Student: The target is the anaphase-promoting complex subunit 4 WD40 domain-containing protein from Emiliania huxleyi, possibly just one domain of it: MSSLRAFSPDGQQLAEAAPDGRLQLWDTGSSTLRQELARSSHLALRSTCVAWHGKSAAAALVAVGTDGGAVLLWDAARGELAHELRGHTQAVLDVAFDGADTLYSSGADKQVCCWSVSSGSLVHTFKAGKAAVHRLCLAPDGLHAALGGSAIRL

The starting design is a 94-residue minibinder: GDYESAFDFLDIIEEILDEIEDEPEQSFLFIKKNKNGIIKLSVYIYYDPDKDEVEIEGELEDNGKKKKLKKKGKGKTKKELFKEFIKEFKKLVQ

The predicted pose of the binder on its target:
């Protein structure tokens, strides 16, 4: 099962993708809802995964994968949608940031997409193989991916 | 070398094969960006119960250059055949 929660890098916030497609940002210290972010039309989009990026909440981005194939890149500091990343033709299964400007996404379409965070542009598409990748894991030696619920950990 | 991380990935797969869910099909993908481009390693493992045969297919792509190895083993476990696969594959891509 893909993660629908991600802590900010400083541990002060928790991003949670709600069942209705809203992205909720919680204060971890007080357990209060700080912010709720939503795309104007949610009926076709169910969140499937979430990942937090950035060194502080003031500059942090949150990526949300959807069952429609879009990846929503939210600017948590401004409460705005920075980019809507369209490249997958089926549900997004996982997302993972790599460094300052790179985001990977995997989809049920058996693709792994590489995105520029700053421009929102599709940089490259990798064919995942004969089966879809359900988990992306960034490690110091590269991006690791595995079929199903089994994940490669380093 | 340039492939050390991809070889470590293969060793990790071998180590965990007994611990992960035993599906008929298993697929693993490793991607690393380096200064010369992108290294991609894909591994596919399939057990055919009708033939009692394991099939392993691996492909390393280094900036468009591909090396591929397919092995089959009747009556072998995935781990037994994967150990043979790793030895041959590392030799092939070096």

How does it sit on the target?

Tutor: Mostly through its strands. Binder L29 rests on target V112, while binder I31 and I38 lie against target F126. Binder K40 hydrogen-bonds to the backbone of target K127. Target K130 meets binder Y44 and forms a salt bridge with binder E57, and I16 in the binder's first helix touches target I152. All the structures and outcomes we discuss are computed predictions, unverified by measurement.

Student: Call the best design so far the template. Is S27N+K32S good or bad for binding?

Tutor: Very good, by prediction, and this mutant becomes the template. Both mutations lie in the binder's first strand. S27 only grazes the target, whereas N27 hydrogen-bonds to the backbone of target A128 and A131, rests on A131, and pairs its own backbone with target L147. An amide can both donate and accept hydrogen bonds, which probably suits this target loop. S32 bonds to the backbone of target D141, where K32 has no lasting contact. Binder E25 and L29 also gain contacts with target L147 and A145, respectively. Neither mutation can take sole credit.

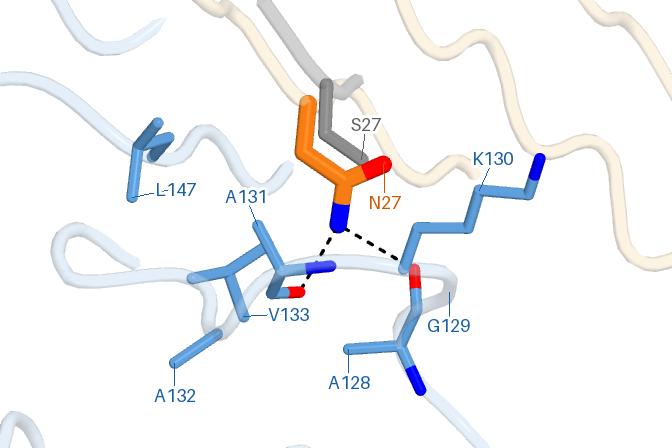
S27N beside target A128, A131 and L147, with the old side chain gray, the new one orange and target residues blue. Throughout, dashed lines are the polar contacts of just the one model drawn; the description keeps to bonds found in a majority of the models.

Student: Does D2N+K33Y give the target a stronger partner than the template?

Tutor: No, a weaker one is predicted, so the template stays. Binder position 2, in a loop, has no stable contact either way. In the first strand, K33 brushes target Y104, C114 and V123, while Y33 only brushes target D98, with the binder sitting differently. The new placement may account for the loss, but either mutation could cause it.

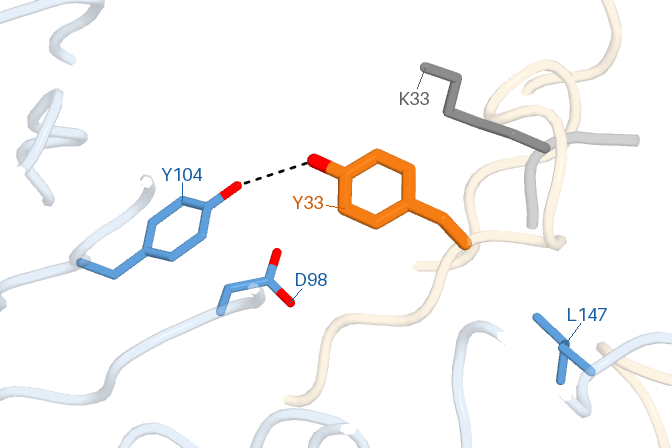
K33Y with target D98, Y104 and L147, the template overlaid on the mutant's pose.

Student: Judge the I13F+E55Q mutant: does binding drop?

Tutor: Yes, predicted binding drops steeply, and the mutant cannot be placed reliably. In the template, I13 in the first helix has no persistent target contact, and E55 in the third strand skims target K130. A bulky ring might disturb the binder's own packing, and glutamine removes a negative charge near that lysine, but such sparse contacts leave the cause open.

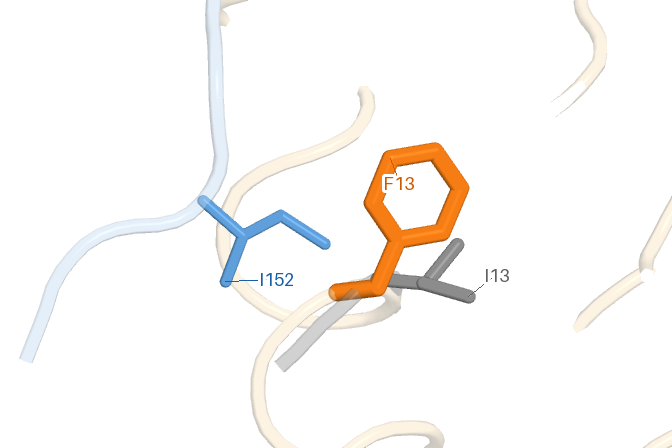
I13F near target I152, the mutant overlaid on the template's pose.

Student: Is S5P+I20L likely to make the binder stickier?

Tutor: Yes, it is predicted to be stickier, and both first-helix mutations carry forward. P5 grazes target D141 just as serine does. I20 rests on target S150, while L20 only brushes S150 and A151. Elsewhere, binder K33 settles against target C114. These small changes do not clearly explain the gain.

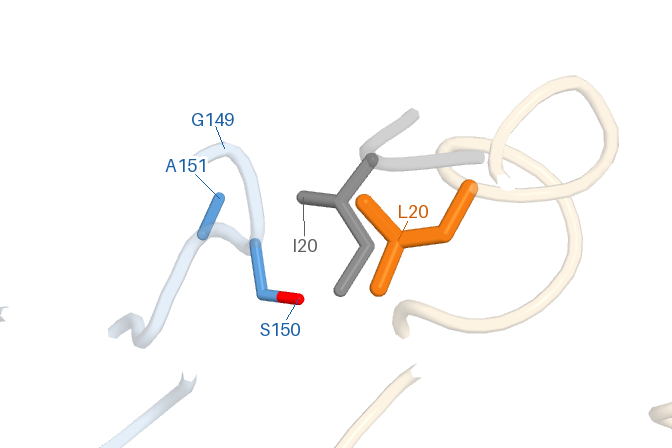
I20L beside target G149, S150 and A151.

Student: In which direction does E23V+E57D push binding?

Tutor: Sharply downward in the prediction, so the template is unchanged. Binder loop residue E23 has no steady partner here, and valine just reaches target A151. In the third strand, the shorter D57 keeps the salt bridge to target K130. Binder K33 loses its contact with target C114, but that hardly explains so large a fall.

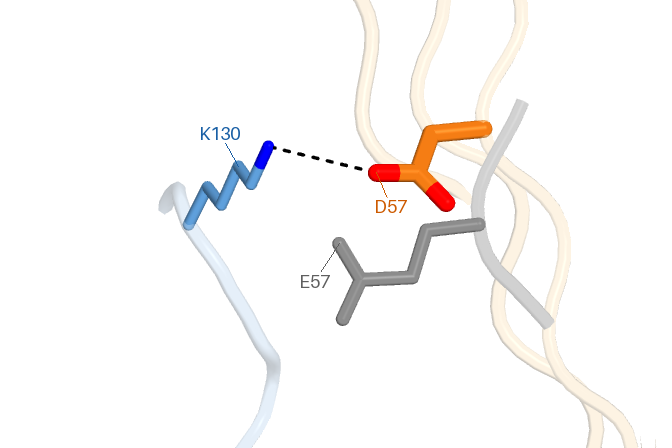
E57D beside target K130.

Student: Explain briefly how I12M+S32K+K33Y+E57D changes binding.

Tutor: It boosts predicted binding, and all four mutations enter the template. Where K33 rests only on target C114, Y33 spreads across C114, V123, H124 and F126, a largely nonpolar patch that plausibly suits an aromatic ring. M12 in the first helix touches the target only lightly, as isoleucine does. S32 by now merely grazes target D141, as does the restored lysine, and D57 keeps the salt bridge. Binder P5 gains packing on target D141, and binder I31 on target V112. The tyrosine is a tempting explanation, but K33Y and E57D each also appear in a losing mutant, so their value may depend on their company.

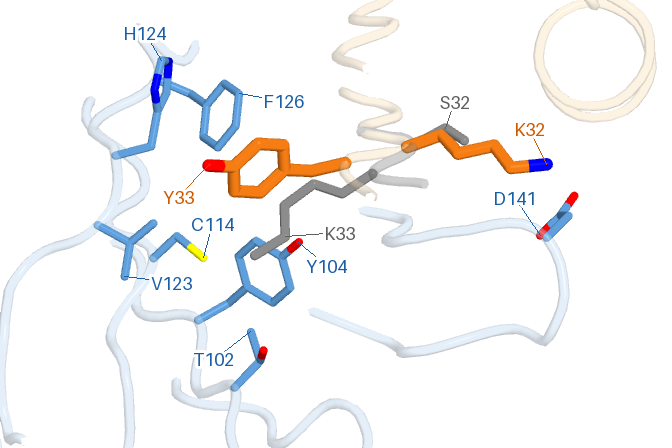
K33Y and S32K with target C114, V123, H124, F126 and D141.

Student: Is M12I+I86K good or bad for binding?

Tutor: Very bad, the model predicts, so the template stands. Binder M12 brushes target H144 and L154, and I12 only H144. Position 86, in the binder's second helix, has no stable target contact before or after. The binder shifts: its L29 and I31 gain target F126 and Y104, respectively, but its P5 and E25 lose their packing, and N27 loses its bond to target A128. Lysine might disturb the binder's core, though the two mutations cannot be separated.

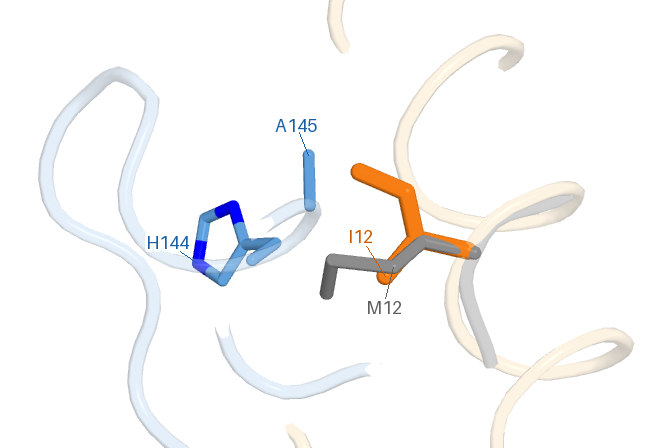
M12I near target H144 and A145, the template overlaid on the mutant's pose.

Student: Does I16E+I31Y give the target a stronger partner?

Tutor: No, a much weaker one is expected, and no dependable placement emerges. The template's I31, in the first strand, nestles among target V112, F126 and L143 and pairs with the L143 backbone. Tyrosine may be too large and polar for that space. Binder I16 only skims target R153, though a charge there might unsettle the packing of the first helix. The template keeps both isoleucines.

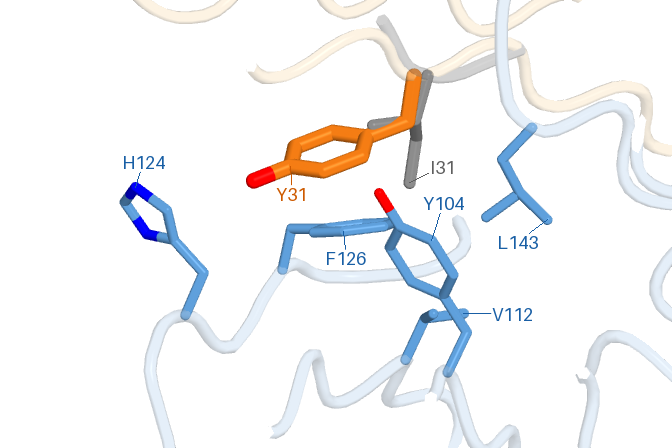
I31Y among target V112, F126 and L143.

Student: Judge K32H+Y33Q+I38S+D57G: does binding drop?

Tutor: Yes, modelled binding plunges, leaving no trustworthy pose. Glutamine replaces the ring covering target C114, V123, H124 and F126. Serine shrinks second-strand I38, which lies on target H124 and F126, and glycine cannot form the salt bridge to target K130. K32 has little contact to lose. Several supports probably go at once.

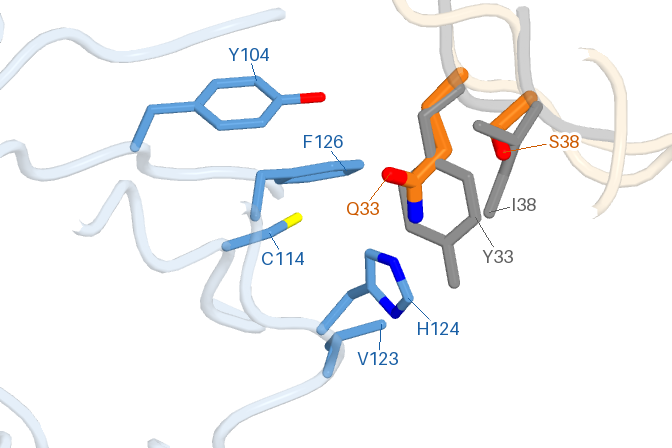
Y33Q and I38S with target C114, V123, H124 and F126.

Student: Is E25M+F28M likely to make the binder stickier?

Tutor: No, it is predicted to be far less sticky, and its placement is uncertain. In the template's first strand, E25 lies against target L147 and F28 against target A146. Flexible methionines may fail to reproduce that fit, particularly the flat face of the ring.

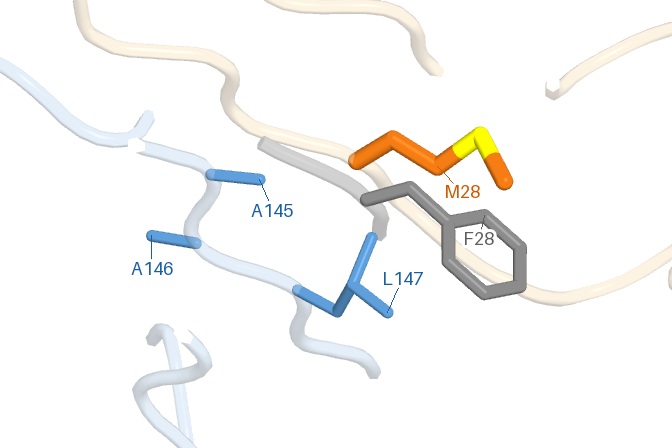
F28M beside target A145, A146 and L147.

Student: Which way does F30M+K32F push binding?

Tutor: Far downward, as computed, with no reliable pose. Binder F30 covers target D141, G142 and H144, and methionine may cover them less well. A new ring at position 32, which scarcely reaches target D141 in the template, apparently does not compensate.

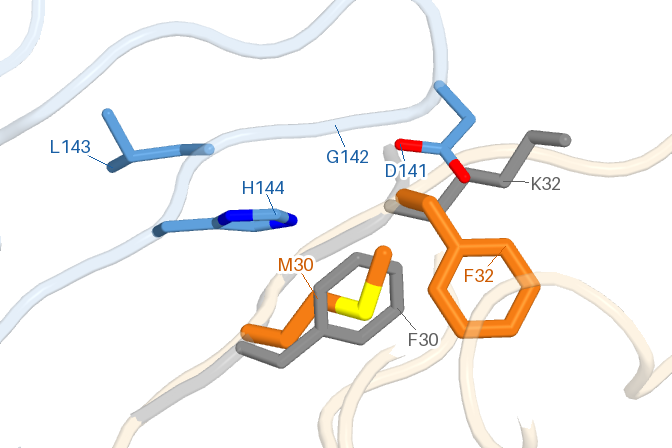
F30M and K32F with target D141, G142 and H144.

Student: How does N27D+F30Y+Y33Q+I38M change binding?

Tutor: It severely erodes predicted binding, and the model cannot settle on a placement. Aspartate lacks the hydrogen-bond donor that N27 offers the target loop at A128 and A131. F30Y adds a hydroxyl near target D141, while Y33Q and I38M alter the packing over target H124 and F126. Any of these could contribute.

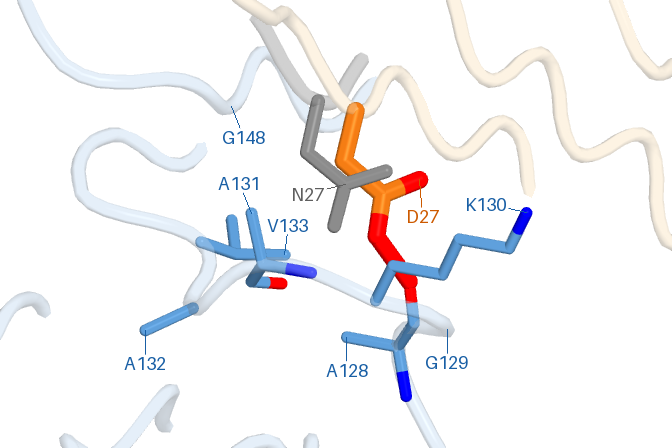
N27D beside the target loop from A128 to V133.

Student: Is P5H+E23N good or bad for binding?

Tutor: Very bad by prediction, with no convincing pose. In this template, binder P5 rests on target D141, and E23 now rests on target S150. Histidine removes proline's backbone constraint, and asparagine is shorter than glutamate and uncharged. These modest contacts do not fully explain the size of the loss.

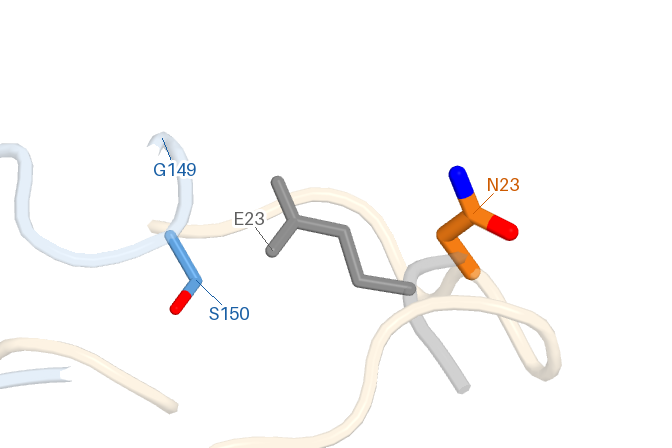
E23N near target G149 and S150, the mutant overlaid on the template's pose.

Student: Does F9L+K40Y give the target a stronger partner?

Tutor: No, a far weaker one is predicted. First-helix F9 lies on target H144, a contact leucine loses. In the second strand, K40 touches target F126 and bonds to the K127 backbone, whereas Y40 lies on target H124 and F126 without that bond. The binder shifts, gaining contacts around target G129 and K130 but losing its P5 and E25 packing and the bond from N27 to target A128. The new contacts seem a poor trade.

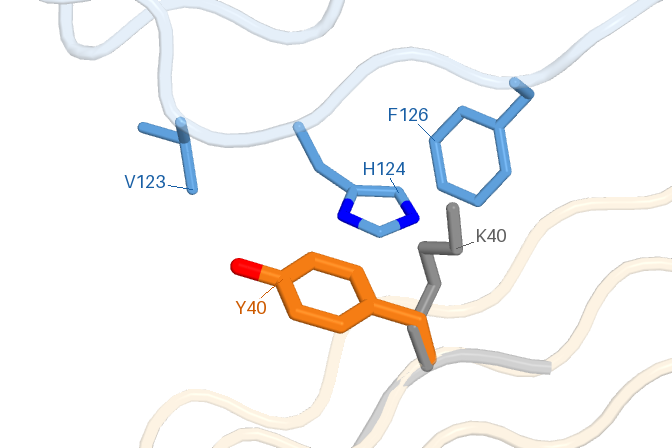
K40Y with target V123, H124 and F126, the template overlaid on the mutant's pose.

Student: Judge E23Q+N27D: does binding drop?

Tutor: Yes, computed binding drops heavily, and the pose is unresolved. Q23 keeps the length of the glutamate touching target S150 but loses its charge. D27 puts a negative charge where asparagine bonds to the backbone of target A128 and A131, and carbonyl oxygens there could repel it. Both mutants containing N27D fare badly, though neither isolates it.

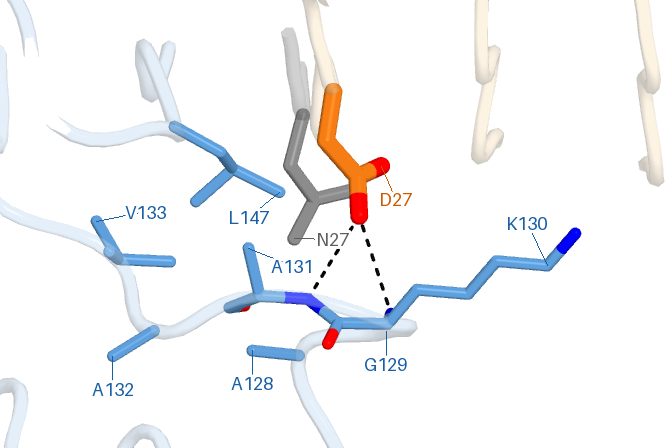
N27D with target A128, A131 and L147.

Student: Which design is best overall?

Tutor: The template formed by I12M+S32K+K33Y+E57D: GDYEPAFDFLDMIEEILDELEDEPEQNFLFIKYNKNGIIKLSVYIYYDPDKDEVEIDGELEDNGKKKKLKKKGKGKTKKELFKEFIKEFKKLVQ

It differs from the start by S5P+I12M+I20L+S27N+K33Y+E57D, with position 32 back to lysine. Its predicted binding is far better than the starting design's, and its interface is modelled with confidence.

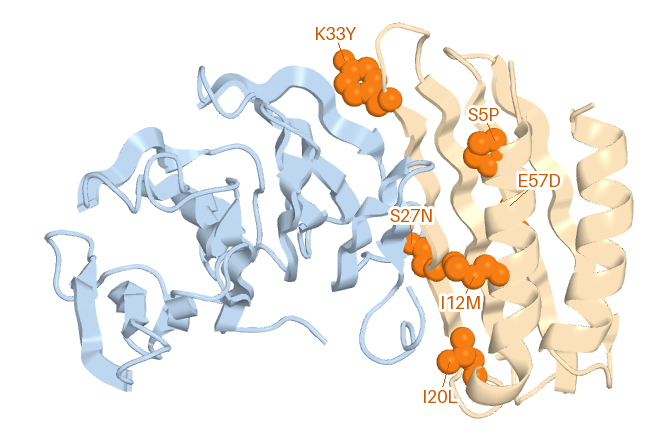
The final complex, with the target pale blue, the binder pale orange and side chains that differ from the start as orange spheres.

Student: What does this target want from a binder?

Tutor: The predictions favor a strand whose positions 27, 29 and 31 pair with the backbone of target L147, A145 and L143. Along it, they favor asparagine at 27 for the target loop, aliphatic side chains at 29 and 31, and aromatic rings at 28, 30 and 33. Support comes from binder F9 on target H144, nonpolar I38 on target H124 and F126, K40 bonding to the target K127 backbone, and an acid at 57 facing target K130. The predictions disfavor aspartate at 27, tyrosine at 31 or 40, removing interface rings, and charging nonpolar helix positions, although each warning rests on mutations made in combination.